Engineer: The target is a type II toxin-antitoxin system RelE/ParE family toxin from Rhizobium, and the binder is a nanobody.
Target sequence, numbered straight along the chain: MVAYRFYARADEAQDKIWSDTVEASGEKPADACILGLHAYLQRLCRDRLIWRRLPQRLAVQRSAYIGRYEHHYVFLREFDSGDLGVMSVLQNV
Starting nanobody, numbered the same way: DVQLQASGGGSVQAGGSLRLSCVASQNVDNFPILGWYRQVPGSQRERVALIIFGNPNYAGSVEGRFTISRDNAKNSIYLQMNNLKPEDSAVYYCRAADDEFYWGQGTQVTVSS

Computed backbone of the complex, before any changes:
């Protein structure tokens, strides 16, 4: 079982990324984007050394982190269990 | 090419259960994306449950009620749907994707209150 979970906002963003990419470029690029996002999250779950904290001024929670996958920023938290929470995904324009 | 055939839809009262099946024409254990989407008339297809790199991933609206699984020996993907709600009414499509993508034909699920 993979040790990451999506918050509602991030889950909606994932679906919007897929549907927008299908419309712009087709289903193959959309699938590739989603697969790459999940592969990136799995890598984060395996290697906590690559986790990057949010700047203290921007962090609402003590365990807040930021990642980047291609044209997207991924906002993350660590649960008490050690699982990774995906709080939001924003496209980097 | 992979052919996907979905079945198991039907009509059920709210709170009821259904099990959807999707049989593939070849082995499905190598597809990094396997699972189910659904569509209500006038809307885009939406994710219900996917197995991504072998790991289940559920839409928030179905988490805890639906369970996706696969049986590689039978080239099949299943969706167990419990505690069904009227908002779950849709046409359900199975999908497999790697370098190519394949959609099954839809199976209608209708949940009455």
């Amino acid at each position: 079982m993979v040790a990451y979970r999506f918050y509602a906002r991030a889950d909606e963003a994932q679906d919007k990324i897929w549907s927008d990419t299908v419309e712009a470029s087709g289903e193959k690029p959309a699938d590739a984007c989603i697969l790459g996002l999940h592969a990136y999250l799995q890598r984060l779950c395996r290697d906590r050394l690559i986790w990057r904290r949010l700047p203290q001024r921007l962090a609402v929670q003590r365990s807040a982190y930021i990642g980047r996958y291609e044209h997207h920023y991924v906002f993350l938290r660590e649960f008490d269990s050690g699982d990774l929470g995906v709080m939001s995904v924003l496209q980097n324009v | 090419d992979v052919q996907l055939q979905a079945s198991g839809g039907g009509s059920v009262q709210a709170g009821g259960s259904l099990r959807l099946s999707c049989v593939a024409s070849q082995n499905v254990d190598n597809f990094p994306i396997l699972g189910w989407y659904r569509q209500v008339p006038g809307s885009q297809r939406e994710r219900v449950a996917l197995i991504i790199f072998g790991n289940p991933n559920y839409a928030g609206s179905v988490e805890g009620r639906f369970t996706i699984s696969r049986d590689n020996a039978k080239n099949s993907i299943y969706l167990q749907m419990n505690n069904l709600k009227p908002e779950d009414s849709a046409v359900y499509y199975c999908r497999a994707a790697d370098d190519e993508f394949y959609w099954g034909q839809g199976t209608q699920v209708t949940v009455s209150s």
Every structure and every outcome we discuss here is a model's prediction, and no experiment has tested any of them.

Engineer: The first round makes one mutation, P32K, in CDR1 of the binder. P32 packs against the target's L35. How is the variant predicted to fare against the starting design?

Analyst: It is predicted to fare better, so K32 is carried forward into the working design. The listed contact hardly changes, because K32 still packs against the target's L35. The contacts therefore don't explain the gain. One inference is that a positive charge suits this neighborhood, since the target's acidic D31 lies close to L35 along the same helix, though no charge pair is seen.

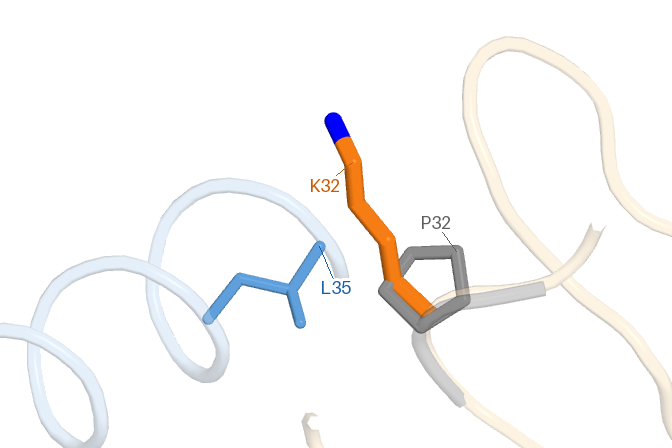
Close-up of P32K, with the old side chain in gray, the new one in orange and the target's L35 in blue. These views use one predicted model apiece and draw its polar contacts as dashes; the description keeps to bonds found in a majority of the models.

Engineer: This round changes two residues, I52T in CDR2 and E100Q in CDR3. I52 packs on the target's H38, and E100 forms a salt bridge with the target's K28. Is the pair predicted to sacrifice binding strength?

Analyst: Yes, and heavily: the variant is predicted to bind far worse, so the working design stays as it is. The model also can't place this variant on the target with any confidence, so there are no new contacts to read. Both changes look costly on paper. Threonine is smaller and more polar than isoleucine, and glutamine has no charge to offer K28. Nothing here separates the two effects.

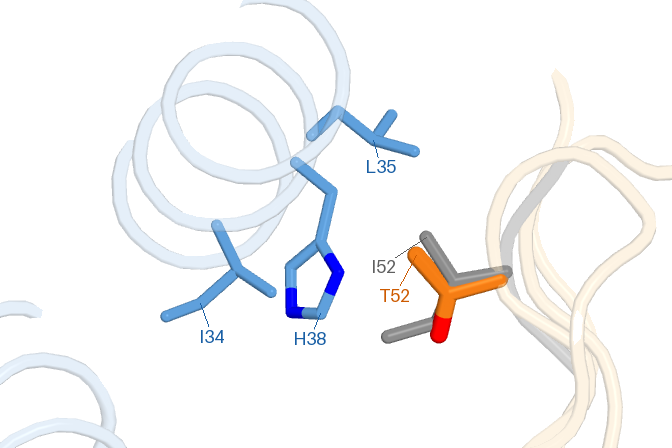
Close-up of I52T, with the variant laid onto the earlier design's pose and the target's I34, L35 and H38 drawn.

Engineer: Now a single mutation in CDR3, F101G. F101 packs against the target's E27 and K28, and glycine removes the whole side chain. Is this predicted to be a worse binder than the working design?

Analyst: No, it is predicted to bind about equally well, which is not enough to replace the working design. G101 is left with only a marginal contact to the target's D31. Meanwhile the binder's own W103, a framework residue, picks up packing on the target's W18. That new aromatic contact may make up for the missing ring, though this is only an inference.

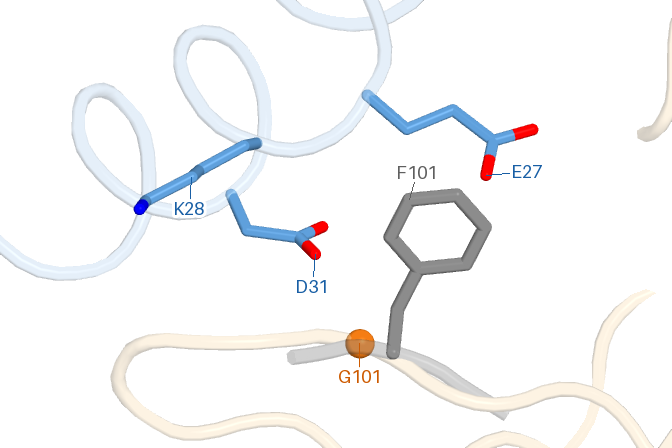
Close-up of F101G, with the target's E27, K28 and D31 drawn.

Engineer: The same position again, this time F101Y. The phenylalanine still sits against the target's E27 and K28, and tyrosine keeps the ring while adding a hydroxyl. Does the variant hold the target more tightly in the predictions?

Analyst: Seemingly not; its predicted grip stays similar, and F101 remains in the working design. Y101 packs on the same two target residues, E27 and K28. The likely reading is that the aromatic ring makes the contact in both versions and the hydroxyl finds no new partner.

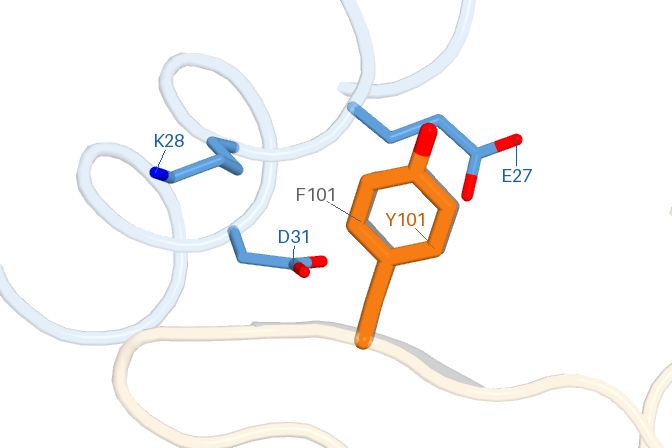
Close-up of F101Y, with the target's E27, K28 and D31 drawn.

Engineer: Next to it in CDR3, this round makes E100Y. E100 pairs its negative charge with the target's positive K28. How is the tyrosine variant predicted to fare?

Analyst: It is predicted to fare worse, and the working design keeps E100. Y100 has no lasting contact with the target. Tyrosine is bulky and aromatic but carries no negative charge, so the loss of the charge pair with K28 is the probable reason.

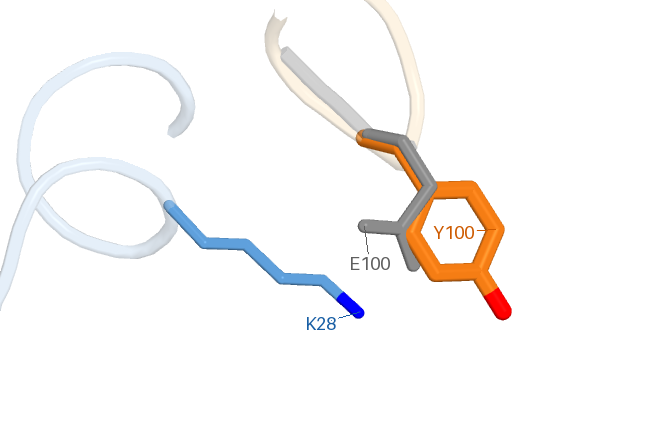
Close-up of E100Y, with the target's K28 drawn.

Engineer: Two neighbors in CDR2 change together here, I52Y and F53V. I52 packs on the target's H38, while F53 covers more ground, touching L35, H38, A39 and Q42 of the target. Does the pair sacrifice predicted binding strength?

Analyst: Yes, some predicted strength is lost, and neither mutation is kept. Y52 actually gains: it packs on the target's I34 and H38, and its backbone hydrogen-bonds to Q42. V53, however, has no stable contact with the target. Elsewhere in the binder, N57 starts packing on H38 and W103 stops packing on E27. Valine is much smaller than phenylalanine, so a poorly filled spot at 53 is a reasonable suspect, but the two mutations aren't tested apart.

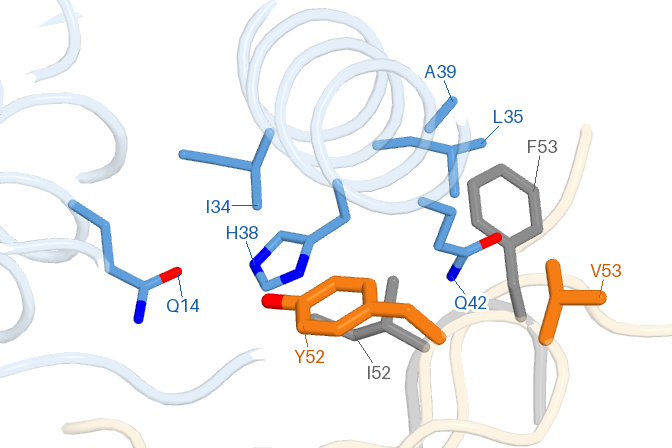
Close-up of I52Y and F53V, with the target's Q14, I34, L35, H38, A39 and Q42 drawn.

Engineer: This round combines A59S, in CDR2, with F101Y. A59 only grazes the target's D11, and F101 packs on E27 and K28 as before. Is the double mutant predicted to be a worse binder?

Analyst: No, it is predicted to bind about the same, so the working design doesn't change. S59 still only grazes D11, and Y101 still packs on E27 and K28. Serine is nearly as small as alanine, and F101Y alone is also predicted to be neutral, so an even result fits the unchanged contacts.

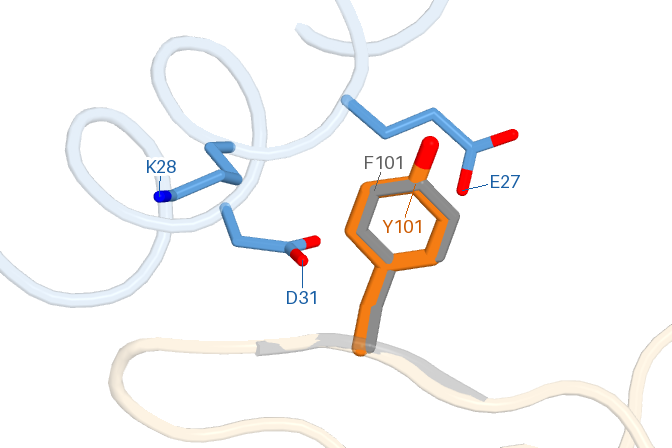
Close-up of F101Y from this double mutant, with the target's E27, K28 and D31 drawn.

Engineer: Back to CDR1 for I33V, which trims a single carbon from the side chain. I33 packs against the target's D31 and L35. Is the variant predicted to hold on more tightly?

Analyst: Seemingly not; its predicted grip loosens badly, and I33 stays. V33 has only a slight contact with L35 and none listed with D31. The binder's F101 also shifts, packing on D31 instead of E27. The shorter side chain probably fills the space against L35 less well, though so large a predicted drop is more than these contacts alone would suggest.

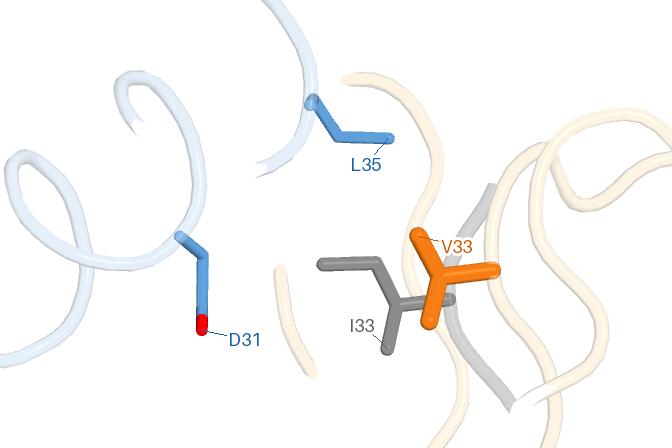
Close-up of I33V, with the target's D31 and L35 drawn.

Engineer: Position 101 in CDR3 comes up once more, now as F101E. The phenylalanine packs on the target's E27 and K28, and the mutation puts a negative charge there. How is it predicted to fare?

Analyst: It is predicted to fare worse, so F101 is retained. E101 still packs on K28, but it sits near E27 and D31, two target residues with the same negative charge. The binder's E100 loses its salt bridge with K28, while the backbone of D99 gains a hydrogen bond to that lysine. Repulsion between like charges is the likely problem, since the uncharged glycine and tyrosine at this position come out even.

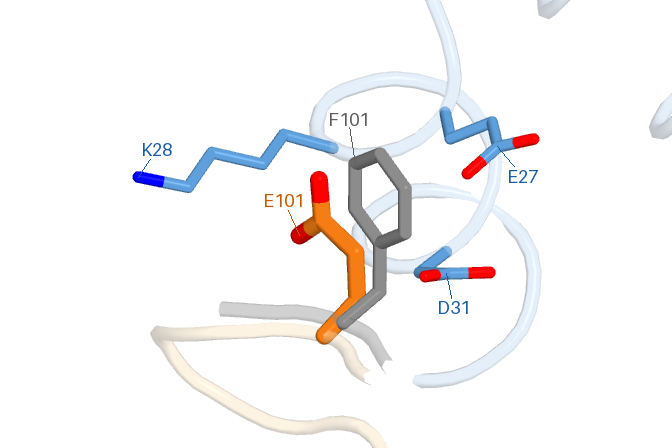
Close-up of F101E, with the target's E27, K28 and D31 drawn.

Engineer: Two mutations again: F53L in CDR2 and E100D in CDR3. F53 packs on the target's L35, H38, A39 and Q42, and E100 holds its salt bridge with K28. Does this pair give up predicted strength?

Analyst: No, predicted strength improves, and both mutations are carried forward, joining K32 in the working design. L53 keeps its packing on L35, H38 and A39, and its backbone hydrogen-bonds to Q42. D100 keeps the salt bridge with K28. Both replacements preserve the character of the original, greasy for greasy and acidic for acidic, which may be why the contacts survive. Which of the two brings the gain can't be told from this round.

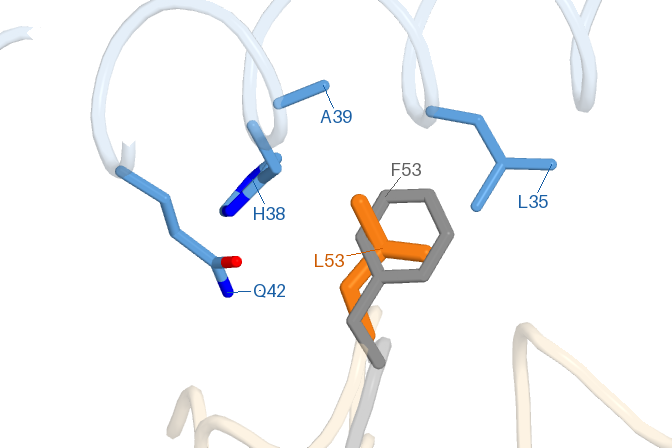
Close-up of F53L, with the target's L35, H38, A39 and Q42 drawn.

Engineer: From that updated design, this round makes N55D in CDR2 and R95P in CDR3. N55 hydrogen-bonds to the target's Y4 and packs on it, and R95 forms salt bridges with the target's E27 and D31. Is the result predicted to be a worse binder?

Analyst: Yes, a far worse one, and neither mutation is kept. The model finds no placement it can trust, so the new contacts can't be described. Proline has no charge with which to answer E27 and D31, which makes the loss of R95 a plausible cause. N55D changes at the same time, though, so the blame can't be assigned with certainty.

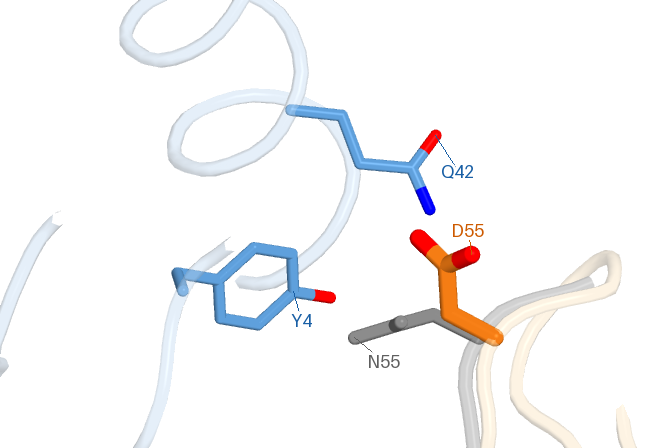
Close-up of N55D, with the variant laid onto the earlier design's pose and the target's Y4 and Q42 drawn.

Engineer: A small change in CDR3 now, A97V. A97 makes only a faint contact with the target's D31. Does the larger valine give a tighter predicted hold?

Analyst: Seemingly not; the predicted grip stays similar, and A97 remains. V97 does pack on D31, as its extra size would allow. But the binder's I33 no longer packs on D31, and D100 loses its salt bridge with K28. The gain and the losses may simply offset each other.

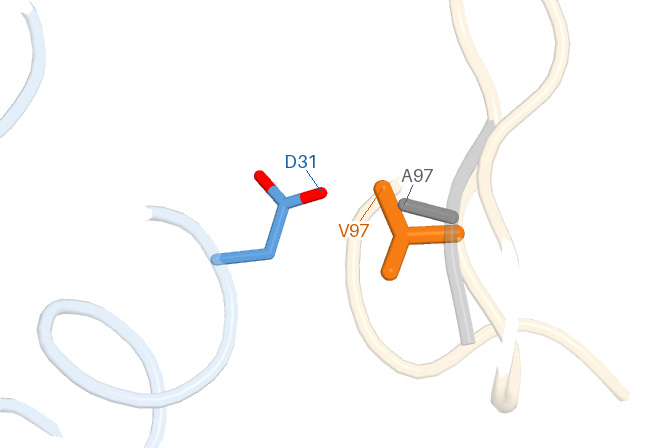
Close-up of A97V, with the target's D31 drawn.

Engineer: The same A97V returns with D29S in CDR1. D29 has no stable contact with the target, and A97 touches D31 only lightly. How is the pair predicted to fare?

Analyst: About equally with the working design, which stands. S29 makes no stable contact either. V97 again packs on D31, and again I33 loses its packing there and D100 its salt bridge with K28. Position 29 seems too detached from the target for its charge to matter much.

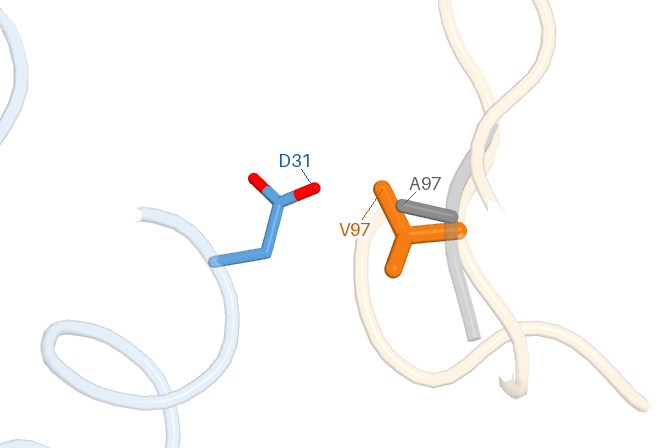
Close-up of A97V from this double mutant, with the target's D31 drawn.

Engineer: Here A97V is paired with N55V in CDR2. N55 has its hydrogen bond and its packing on the target's Y4, and A97 its light touch on D31. Is predicted strength sacrificed?

Analyst: No, it is predicted to be preserved, without any advantage that would change the working design. V55 still packs on Y4 but no longer hydrogen-bonds to it, and V97 packs on D31. The backbone of I52 gains a hydrogen bond to Q42, while I33 stops packing on D31. Valine can't replace asparagine's polar contact, but the retained packing and the new backbone bond may compensate.

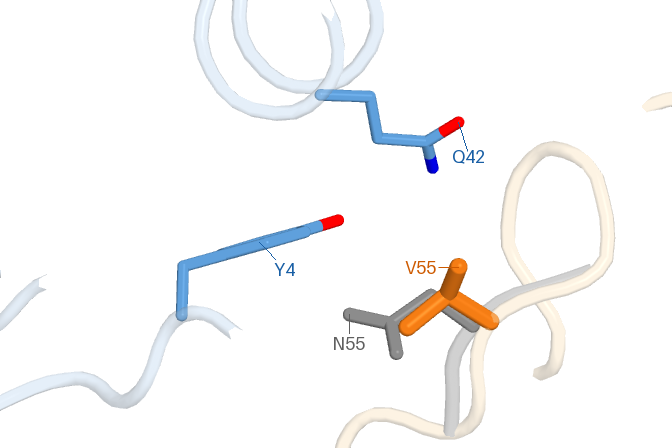
Close-up of N55V from this double mutant, with the target's Y4 and Q42 drawn.

Engineer: Still in CDR2, this round makes N57L. N57 hydrogen-bonds to the target's Q14, and leucine can't do that with its side chain. Is this predicted to be a worse binder?

Analyst: No, it is predicted to bind about the same, and N57 stays in place. L57 packs on the target's F6 and H38 instead. It looks like a trade of one polar contact for greasy ones, with little net effect.

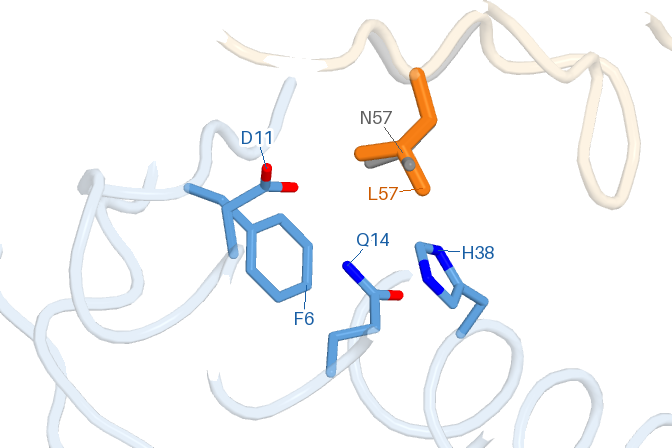
Close-up of N57L, with the target's F6, D11, Q14 and H38 drawn.

Engineer: Position 57 changes again, to N57Q, together with R95N in CDR3. N57 bonds to Q14, and R95 bridges to both E27 and D31 on the target. Does this variant hold on more tightly in the predictions?

Analyst: Seemingly not; its predicted grip is far weaker, and both original residues stay. Q57 packs on H38 in place of the bond to Q14, and N95 has only a trace of contact with D31. Asparagine is shorter than arginine and uncharged, so the lost salt bridges are the likelier cause, especially as N57L is predicted to be harmless. The pair isn't separated, however.

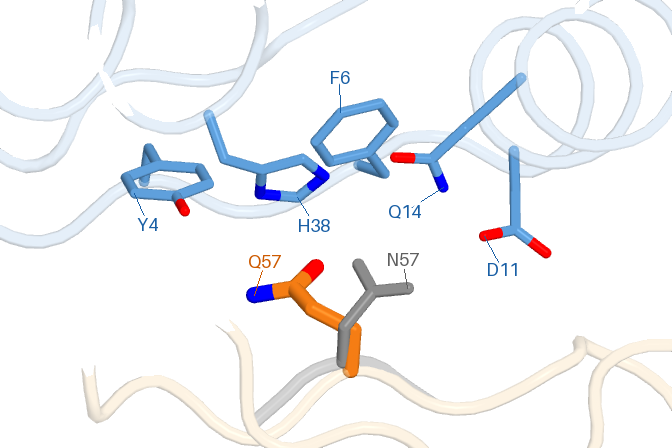
Close-up of N57Q, with the target's Y4, F6, D11, Q14 and H38 drawn.

Engineer: N55V now appears by itself. N55 hydrogen-bonds to the target's Y4 and packs on it. How is the single mutant predicted to fare?

Analyst: About as well as the working design, so N55 is kept. V55 packs on Y4 without the hydrogen bond. The packing may be worth more here than the polar contact, since losing the latter costs nothing noticeable in the prediction.

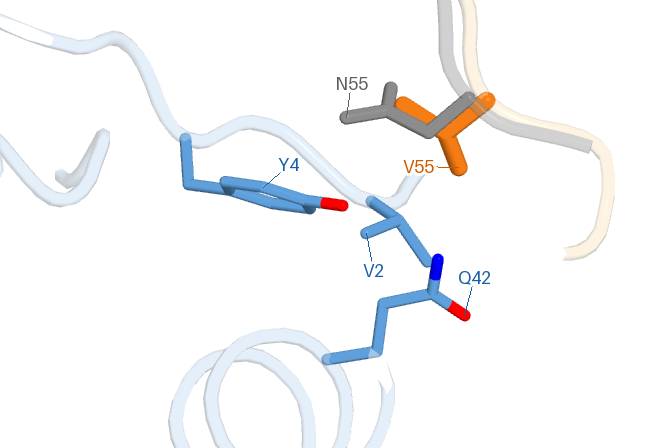
Close-up of N55V, with the target's V2, Y4 and Q42 drawn.

Engineer: This round pairs I33L in CDR1 with L53F in CDR2, which restores the original phenylalanine. I33 packs on D31 and L35, and L53 packs on L35, H38 and A39 with a backbone hydrogen bond to Q42. Is predicted strength sacrificed?

Analyst: Yes, a great deal of it, and neither mutation is adopted. L33 still packs on L35 but not on D31. F53 packs on L35, H38, A39 and Q42, without the backbone bond. Most of the packing survives, so the contacts don't account for such a large predicted drop. Leucine is as big as isoleucine but branches differently, so shape at 33 may matter; the pairing leaves that open.

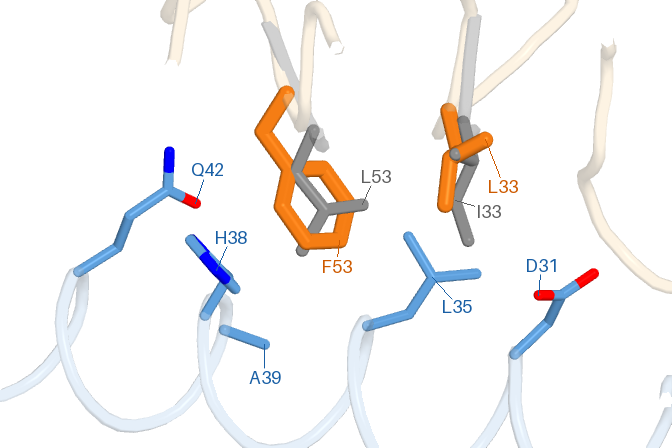
Close-up of L53F and I33L, with the target's D31, L35, H38, A39 and Q42 drawn.

Engineer: Which design comes out on top?

Analyst: The one carrying P32K, F53L and E100D. It is predicted to be far better than the starting nanobody, although the model is only moderately confident in its interface.
Best design: DVQLQASGGGSVQAGGSLRLSCVASQNVDNFKILGWYRQVPGSQRERVALIILGNPNYAGSVEGRFTISRDNAKNSIYLQMNNLKPEDSAVYYCRAADDDFYWGQGTQVTVSS

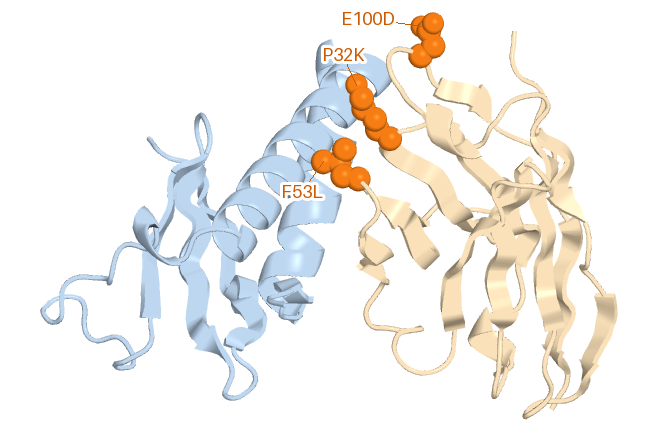
The whole final complex, with the target in pale blue, the binder in pale orange and the side chains that differ from the start as orange spheres.

Engineer: What does this target want from a binder, then?

Analyst: The predictions favor a greasy center with matched charges around it. Toward the target's L35, H38 and A39, position 33 favors isoleucine: valine alone is predicted to be far worse, and leucine is suspect, though tested only alongside L53F. Position 53 seems to want a sizable greasy side chain; leucine sits in the best design, and valine appears only in a losing pair. Position 52 is less certain, because both of its replacements come with a second mutation.

Around that center, R95 faces the target's acidic E27 and D31. Both variants that lose its positive charge are predicted to be far worse, each with a partner mutation, so keeping arginine is the cautious choice. Position 100 favors an acid opposite K28, as tyrosine there is predicted to hurt, yet A97V breaks that salt bridge at no visible cost. K32 is predicted to help for reasons the contacts don't show. R47, which bridges to the target's D11 and D15, is never varied, so its importance is untested.

Positions 55 and 57 look forgiving, since valine and leucine there come out even. Position 101 accepts phenylalanine, tyrosine or even glycine, but a negative charge beside E27 and D31 is the thing to avoid.